# Designing a minibinder for a porin family protein

The target is a porin family protein from Gammaproteobacteria.

Target sequence: MNKKIIGLSLASLISATAFAGDYVGVSYKMIEVDAGGPAIEPSAIEAKYGHMFNDNIGLETRLGFGVGDDEGVSIDSSLGVYGVYRLKLDQMFTPYGILGYSSTEFGFDGGGFEAFNDLSYGFGVDIAIERQHAINVEFVELFDKDGIEASSFSAGWTYSF

Starting binder sequence: DEEFFDEEAIEAERERIEKMFDAFEEAVEKLVDAYLDDDDGKKSKRKKRTKKRIKKGIKIMKKIFLAAVEL

Predicted starting complex, target first:
Amino acid sequence: MNKKIIGLSLASLISATAFAGDYVGVSYKMIEVDAGGPAIEPSAIEAKYGHMFNDNIGLETRLGFGVGDDEGVSIDSSLGVYGVYRLKLDQMFTPYGILGYSSTEFGFDGGGFEAFNDLSYGFGVDIAIERQHAINVEFVELFDKDGIEASSFSAGWTYSF
Amino acid sequence: DEEFFDEEAIEAERERIEKMFDAFEEAVEKLVDAYLDDDDGKKSKRKKRTKKRIKKGIKIMKKIFLAAVEL
């Protein structure tokens, strides 16, 4: 899959309605699931749409789906709504934190599925490439529930309108 | 007259948000199609389930943003 084509499609579909302070992005996420045995690491692609109300505070929504299974476990879908705090340090680096609520549904080779809904938090840094383009790296604690814990590490691209 | 214009501006922003989330949903569903595109019936069921959850998520996310417009 050509990531450039994905980004162009996302930006063009949203740009007709976008406002200053809006942004979109796409990330590759490695989701580590720990259920007491060896950790498994299914992977996902996740799209986001967000809006910064001012320089620091925003609201962001995320939708994702799995692209890499591990030990017969896949991500069916991921959903999230987050408050975002960004603190621009300079023209290149903007560390940020997120706090919100997420739902991660897993699928299994033998059939069946299970969703985990929890308070989620994370942090990352935006690294500006151009005025409207940044890459980001991010860590998120997705859920810790019912003896199962999941976190993610991701790298992505963000376009700001 | 001013209150009348304010109501039109709020309704226009609601319509913009509706259209924005429709576009966001369409974009994500195209990504799902591109990455889960195969001729295996098993992956076809996974694709349908994924799209169903995405639609549900969009509905919730839209409500949150529409509520923010009214504040």
């Amino acid at each position: 899959m050509n990531k450039k084509i994905i980004g162009l499609s996302l930006a063009s579909l949203i740009s007709a309605t976008a406002f200053a302070g809006d942004y979109v992005g796409v990330s590759y996420k490695m989701i580590e699931v720990d259920a007491g045995g060896p950790a498994i690491e299914p992977s996902a692609i996740e799209a986001k749409y967000g809006h910064m109300f001012n320089d620091n505070i925003g609201l962001e929504t995320r939708l994702g789906f799995g692209v890499g299974d591990d030990e017969g476990v896949s991500i069916d879908s991921s959903l999230g709504v987050y408050g975002v705090y960004r603190l621009k340090l300079d023209q290149m680096f903007t560390p940020y934190g997120i706090l919100g609520y997420s739902s991660t549904e897993f699928g299994f080779d033998g059939g069946g599925f299970e969703a985990f809904n929890d308070l989620s938090y994370g942090f990352g840094v935006d690294i500006a490439i151009e005025r409207q383009h940044a890459i980001n790296v991010e860590f998120v604690e997705l859920f810790d529930k019912d003896g199962i814990e999941a976190s993610s590490f991701s790298a992505g691209w963000t376009y700001s309108f | 007259d001013e209150e009348f214009f304010d109501e039109e501006a709020i309704e226009a922003e609601r319509e913009r948000i509706e259209k924005m989330f429709d576009a966001f949903e369409e974009a994500v569903e195209k990504l799902v199609d591109a990455y889960l595109d195969d001729d295996d019936g098993k992956k076809s069921k996974r694709k349908k389930r994924t799209k169903k959850r995405i639609k549900k998520g969009i509905k919730i996310m839209k409500k949150i943003f529409l509520a923010a417009v009214e504040l």

Every structure and outcome here is a computer prediction, and none has been tested in the laboratory.

## The target-facing side of helix 1

What happens with F21M, when the binder's Phe21 rests against the target's Tyr49? Predicted affinity holds about level, and the starting design remains the baseline. Methionine still lies against Tyr49, so a flexible hydrophobic chain seems able to replace the ring in this setting.

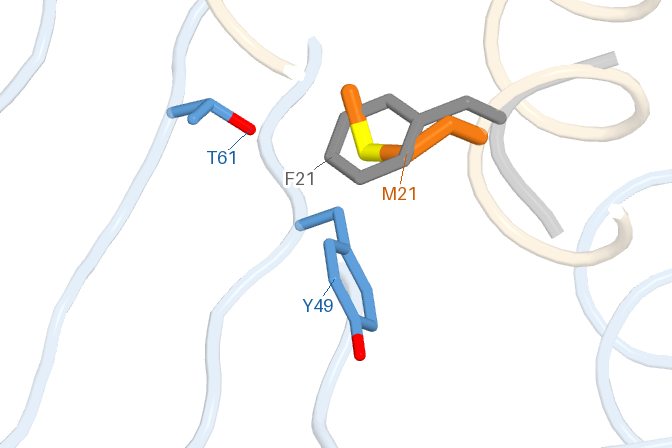
F21M near the target's Tyr49 and Thr61, with the old side chain gray, the new one orange and target residues blue. Here and below, any dashes link polar atoms that lie close in one sampled model; some don't hold up in repeat predictions, and the text doesn't count them.

Does F24M behave the same way? The binder's Phe24 nestles among the target's Leu10, Ile14, Ala47, Lys48, Tyr49 and Leu63. This candidate underperforms badly in silico, and its position on the target becomes uncertain. A broad, rigid ring probably bridges the target's helix and strands better than a slender chain can.

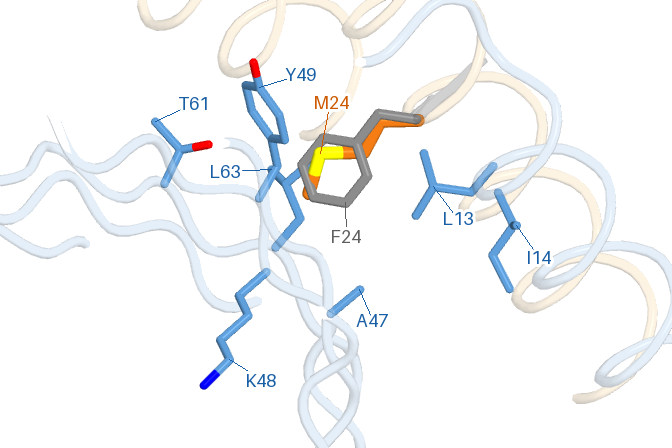
F24M among the target's Ile14, Ala47, Lys48, Tyr49 and Leu63.

What about Y35R, where the binder's tyrosine meets the target's Ile6, Ile45, Phe65 and Val67? Predicted affinity falls steeply, and no reliable binding arrangement emerges. Those neighbours are all nonpolar, so arginine likely gives up ring packing while bringing a charge they cannot satisfy.

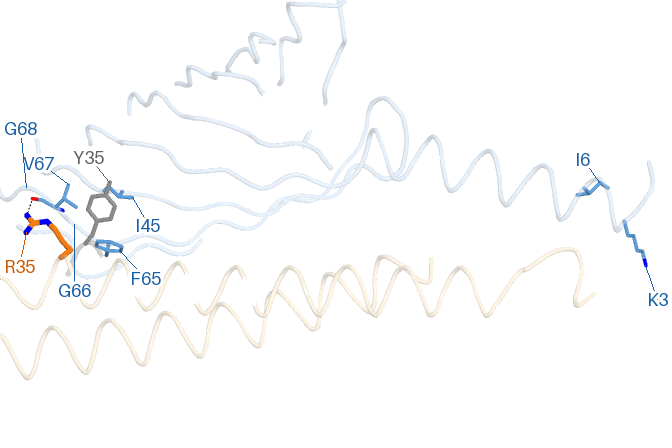
Y35R beside the target's Ile6, Ile45, Phe65 and Val67.

How does the charge reversal E26K fare, given that the binder's Glu26 leans on the target's Leu13? The modelled interface is about as good as before, and the edit is not kept. Lysine makes no lasting contact with the target, suggesting that the touch on Leu13 matters little.

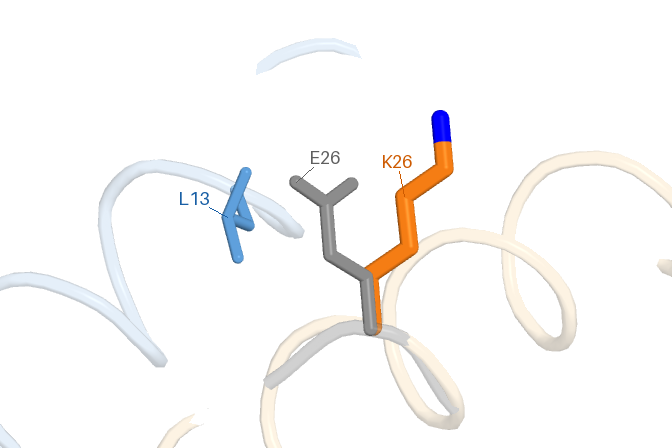
E26K next to the target's Leu13.

## Binder positions 65 and 35

In helix 2, the binder's Phe65 lies against the target's Tyr49, Leu59 and Thr61. What does F65S do? The modelled interface deteriorates sharply, leaving the binder's placement in doubt. Serine is presumably too small to cover the surface that the ring covered.

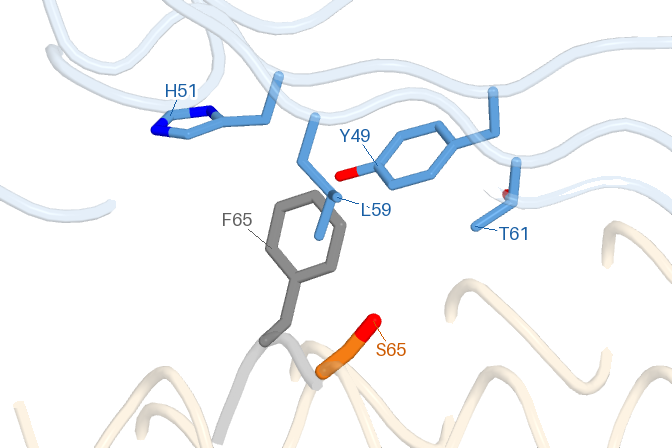
F65S with the target's Tyr49, Leu59 and Thr61.

And F65Y, which adds a hydroxyl to the ring facing those same residues? It underperforms the baseline in silico, though less severely than serine, and again cannot be placed with confidence. The site may have little room for the extra length, or no partner for a polar group at the ring's tip.

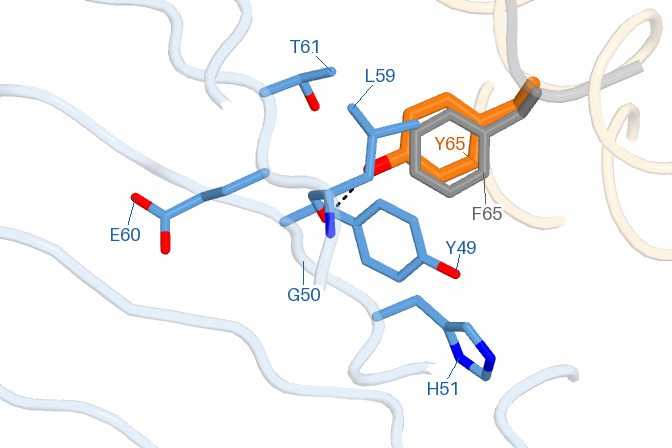
F65Y with the target's Tyr49, His51, Leu59 and Thr61.

Can Y35M take over the binder tyrosine's packing on the target's Ile6, Ile45, Phe65 and Val67? Predicted affinity falls, and the docking is unreliable. Methionine does less harm than arginine, as might be expected on a greasy patch, but the two results suggest that the ring's shape matters too.

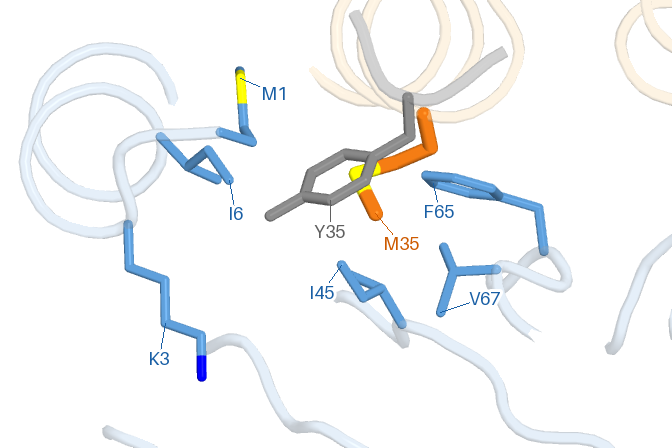
Y35M laid onto the earlier design's pose, near the target's Ile6, Ile45, Phe65 and Val67.

## The middle of helix 2 and the early turns of helix 1

The binder's Gly57 only grazes the target's Leu79. What follows from G57K? Predicted affinity rises, and this candidate becomes the baseline. Lysine lies along the target's Ser77, Ser78 and Leu79, hydrogen-bonds to Ser77 and forms a salt bridge with Glu105. Some hydrogen bonds from the binder's Arg46, Thr50 and Arg53 disappear, while its Leu31, Leu36 and Thr50 gain packing. Lysine likely fills vacant space and delivers its charge to an acidic partner, and it also suits a helix better than glycine.

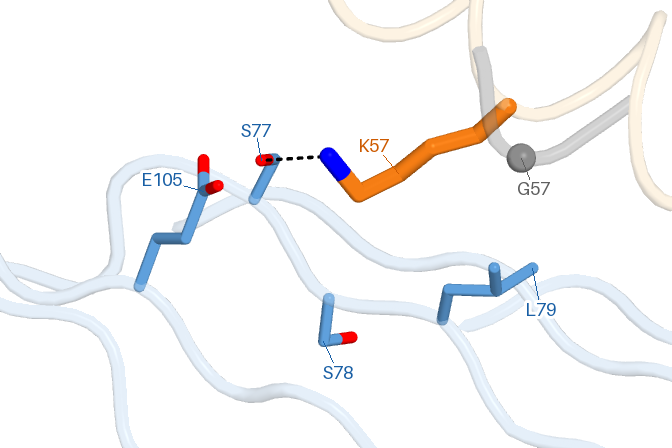
G57K alongside the target's Ser77, Ser78, Leu79 and Glu105.

What comes of E13R, at a binder glutamate that just brushes the target's Phe19? The candidate underperforms the new baseline by a wide margin in silico, with no trustworthy placement. So faint a contact does not explain the loss. Possibly the glutamate steadies the binder's own Arg16, a helical turn away.

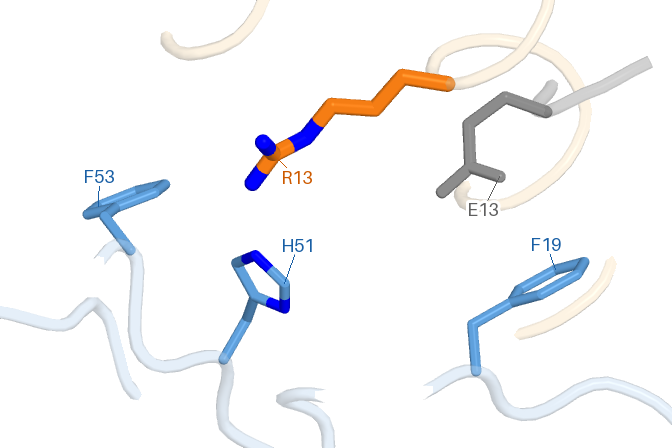
E13R near the target's Phe19, His51 and Phe53.

What does F21M do now that Lys57 is present, with the binder's Phe21 still against the target's Tyr49? This time predicted affinity falls heavily, and the binding arrangement is uncertain. The contacts offer no explanation for the difference, but an edit tolerated in one design evidently may not transfer to a close relative.

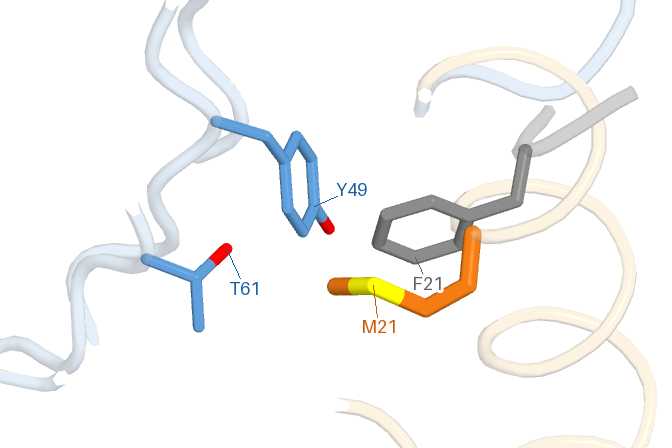
F21M in the Lys57 design, beside the target's Tyr49 and Thr61.

Would E13M, a nonpolar replacement, suit the binder's light contact with the target's Phe19? The modelled interface deteriorates greatly, and the binder finds no dependable position. Both methionine and arginine remove the negative charge, which may matter more here than any packing on Phe19.

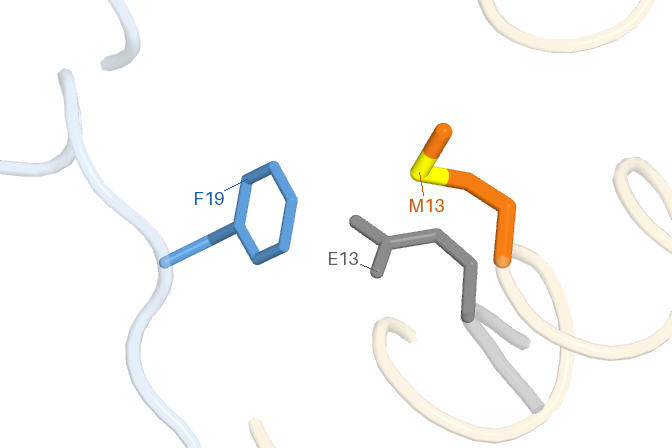
E13M next to the target's Phe19.

The binder's Ile60 presses on the target's Leu79, so what is the effect of I60A? Predicted affinity falls. Alanine scarcely reaches Leu79, and the lost hydrophobic contact apparently outweighs new touches from the binder's Glu26 on the target's Leu13 and from its Tyr35 on the target's Lys3.

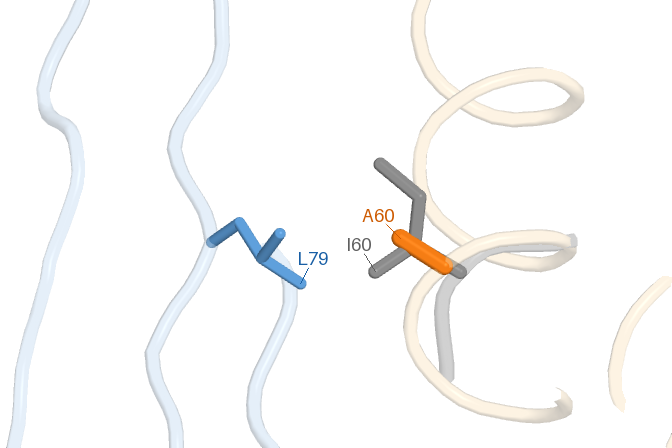
I60A opposite the target's Leu79.

What about R16N? The binder's Arg16 lies against the target's Thr17 and Phe19, hydrogen-bonds to the Thr17 backbone and pairs with Asp22. In silico, this candidate underperforms severely. Asparagine keeps the backbone hydrogen bond but loses the packing and the salt bridge, so arginine's reach and charge probably do much of the work.

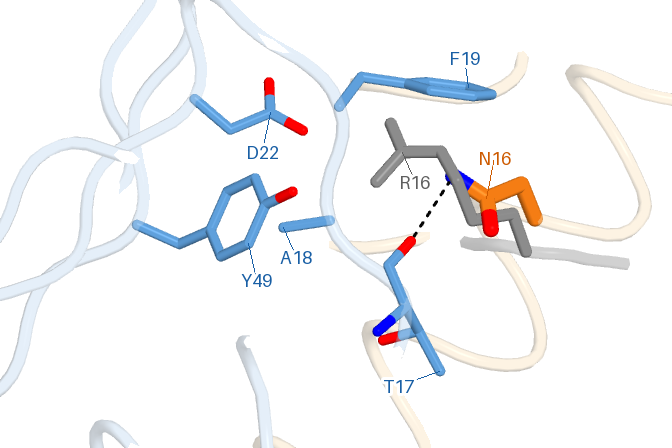
R16N with the target's Thr17, Phe19 and Asp22.

## Binder positions 41 and 13

Does G41E make a difference, when the binder's Gly41, early in helix 2, has no regular contact with the target? It outperforms the baseline in silico and is carried forward with Lys57. Glutamate also stays clear of the target, and the only contact gained is between the binder's Glu26 and the target's Leu13, which hardly explains the result. Glutamate may stabilize the start of this lysine-rich helix.

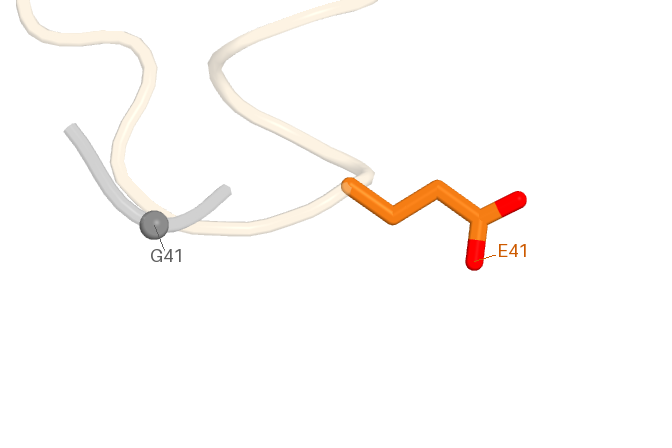
G41E, with the old binder laid onto the new pose and no target residue close enough to draw.

How does E13D fare, shortening the binder's acidic side chain at the edge of the target's Phe19? Predicted affinity falls, and the baseline stands. Aspartate has no persistent target contact. Its loss is milder than those with arginine or methionine on the previous baseline, hinting that charge helps, along with glutamate's length or greater liking for helices.

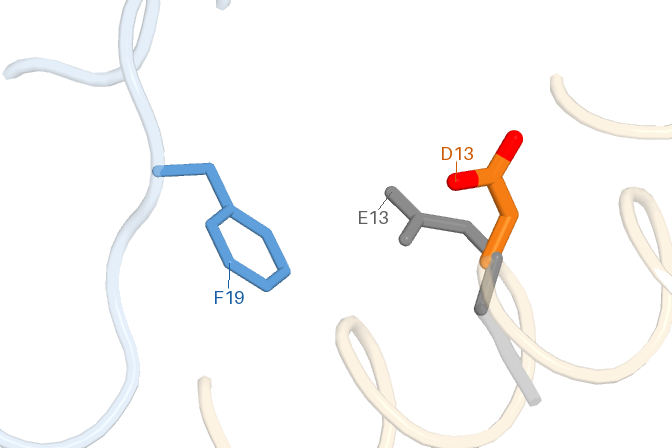
E13D near the target's Phe19.

## The C-terminal end of helix 2

The binder's Ile64 sits on the target's Thr61 and Val81. What does the larger side chain of I64F bring? The modelled interface deteriorates markedly. The ring contacts Leu59 and Thr61 but leaves Val81, and the binder's Phe24 loses touch with the target's Tyr49. Compact isoleucine probably fits a spot that the bulkier ring cannot.

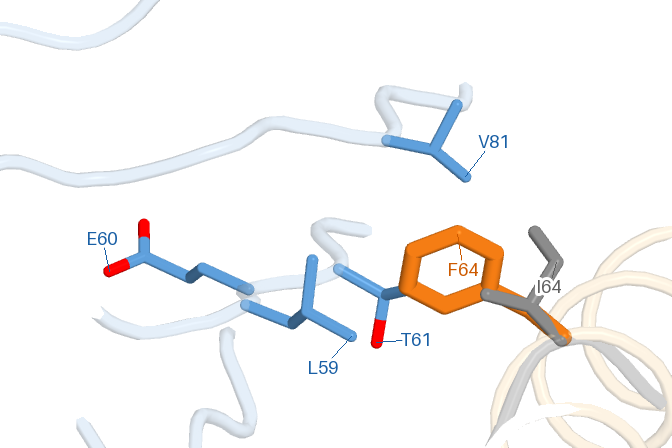
I64F among the target's Leu59, Thr61 and Val81.

And F65H, at the binder ring that meets the target's Tyr49, Leu59 and Thr61? Predicted affinity rises, and the edit joins the baseline. Histidine preserves that packing and adds a hydrogen bond to Thr61, although the binder's Phe24 and Lys57 lose contact with the target's Tyr49 and Leu63, respectively. Given the earlier serine and tyrosine results, the site seems to favor a compact ring, with polarity useful where it can reach Thr61.

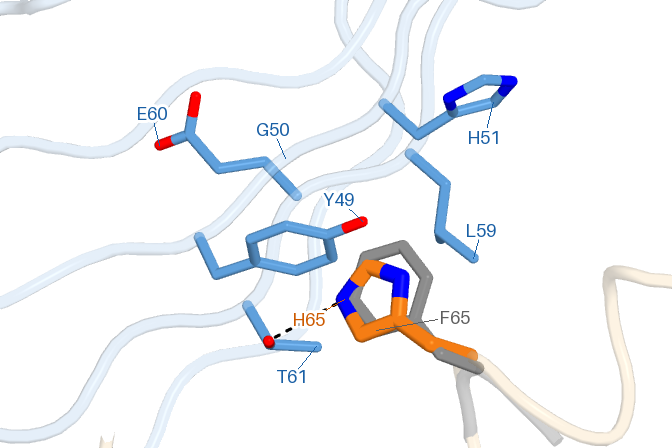
F65H with the target's Tyr49, Leu59 and Thr61.

## The whole complex

The best design carries G41E+G57K+F65H. It far outperforms the starting design in silico, and its interface is predicted with confidence.

Final binder sequence: DEEFFDEEAIEAERERIEKMFDAFEEAVEKLVDAYLDDDDEKKSKRKKRTKKRIKKKIKIMKKIHLAAVEL

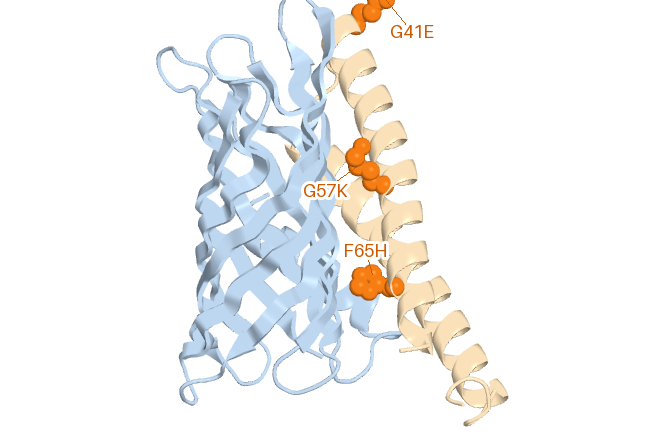
The final complex, with the target pale blue, the binder pale orange and the side chains that differ from the start as orange spheres.

## What this target wants

The predictions favor a hydrophobic core built around aromatic rings. The binder's Phe24 serves the patch around the target's Ile14, Ala47 and Leu63, and its Tyr35 covers the target's Ile45, Phe65 and Val67. Binder position 21 is safest as phenylalanine. On helix 2, the preferred side chains are isoleucines at 60 and 64, facing the target's Leu79 and Val81, and histidine at 65, which both packs and hydrogen-bonds with the target's Thr61.

Around that core, the predictions favor long, positive side chains that reach acidic partners: the binder's Arg16 for the target's Asp22, and Lys57 for its Glu105. The binder's Arg46, Arg49 and Arg53 also form modelled salt bridges, though no edit tests them. Glutamate is preferred at binder positions 13 and 41 despite little or no target contact.

The modelled results argue against replacing the binder's core rings with flexible, tiny or charged side chains, shortening Arg16 or Ile60, and adding bulk at 64 or 65.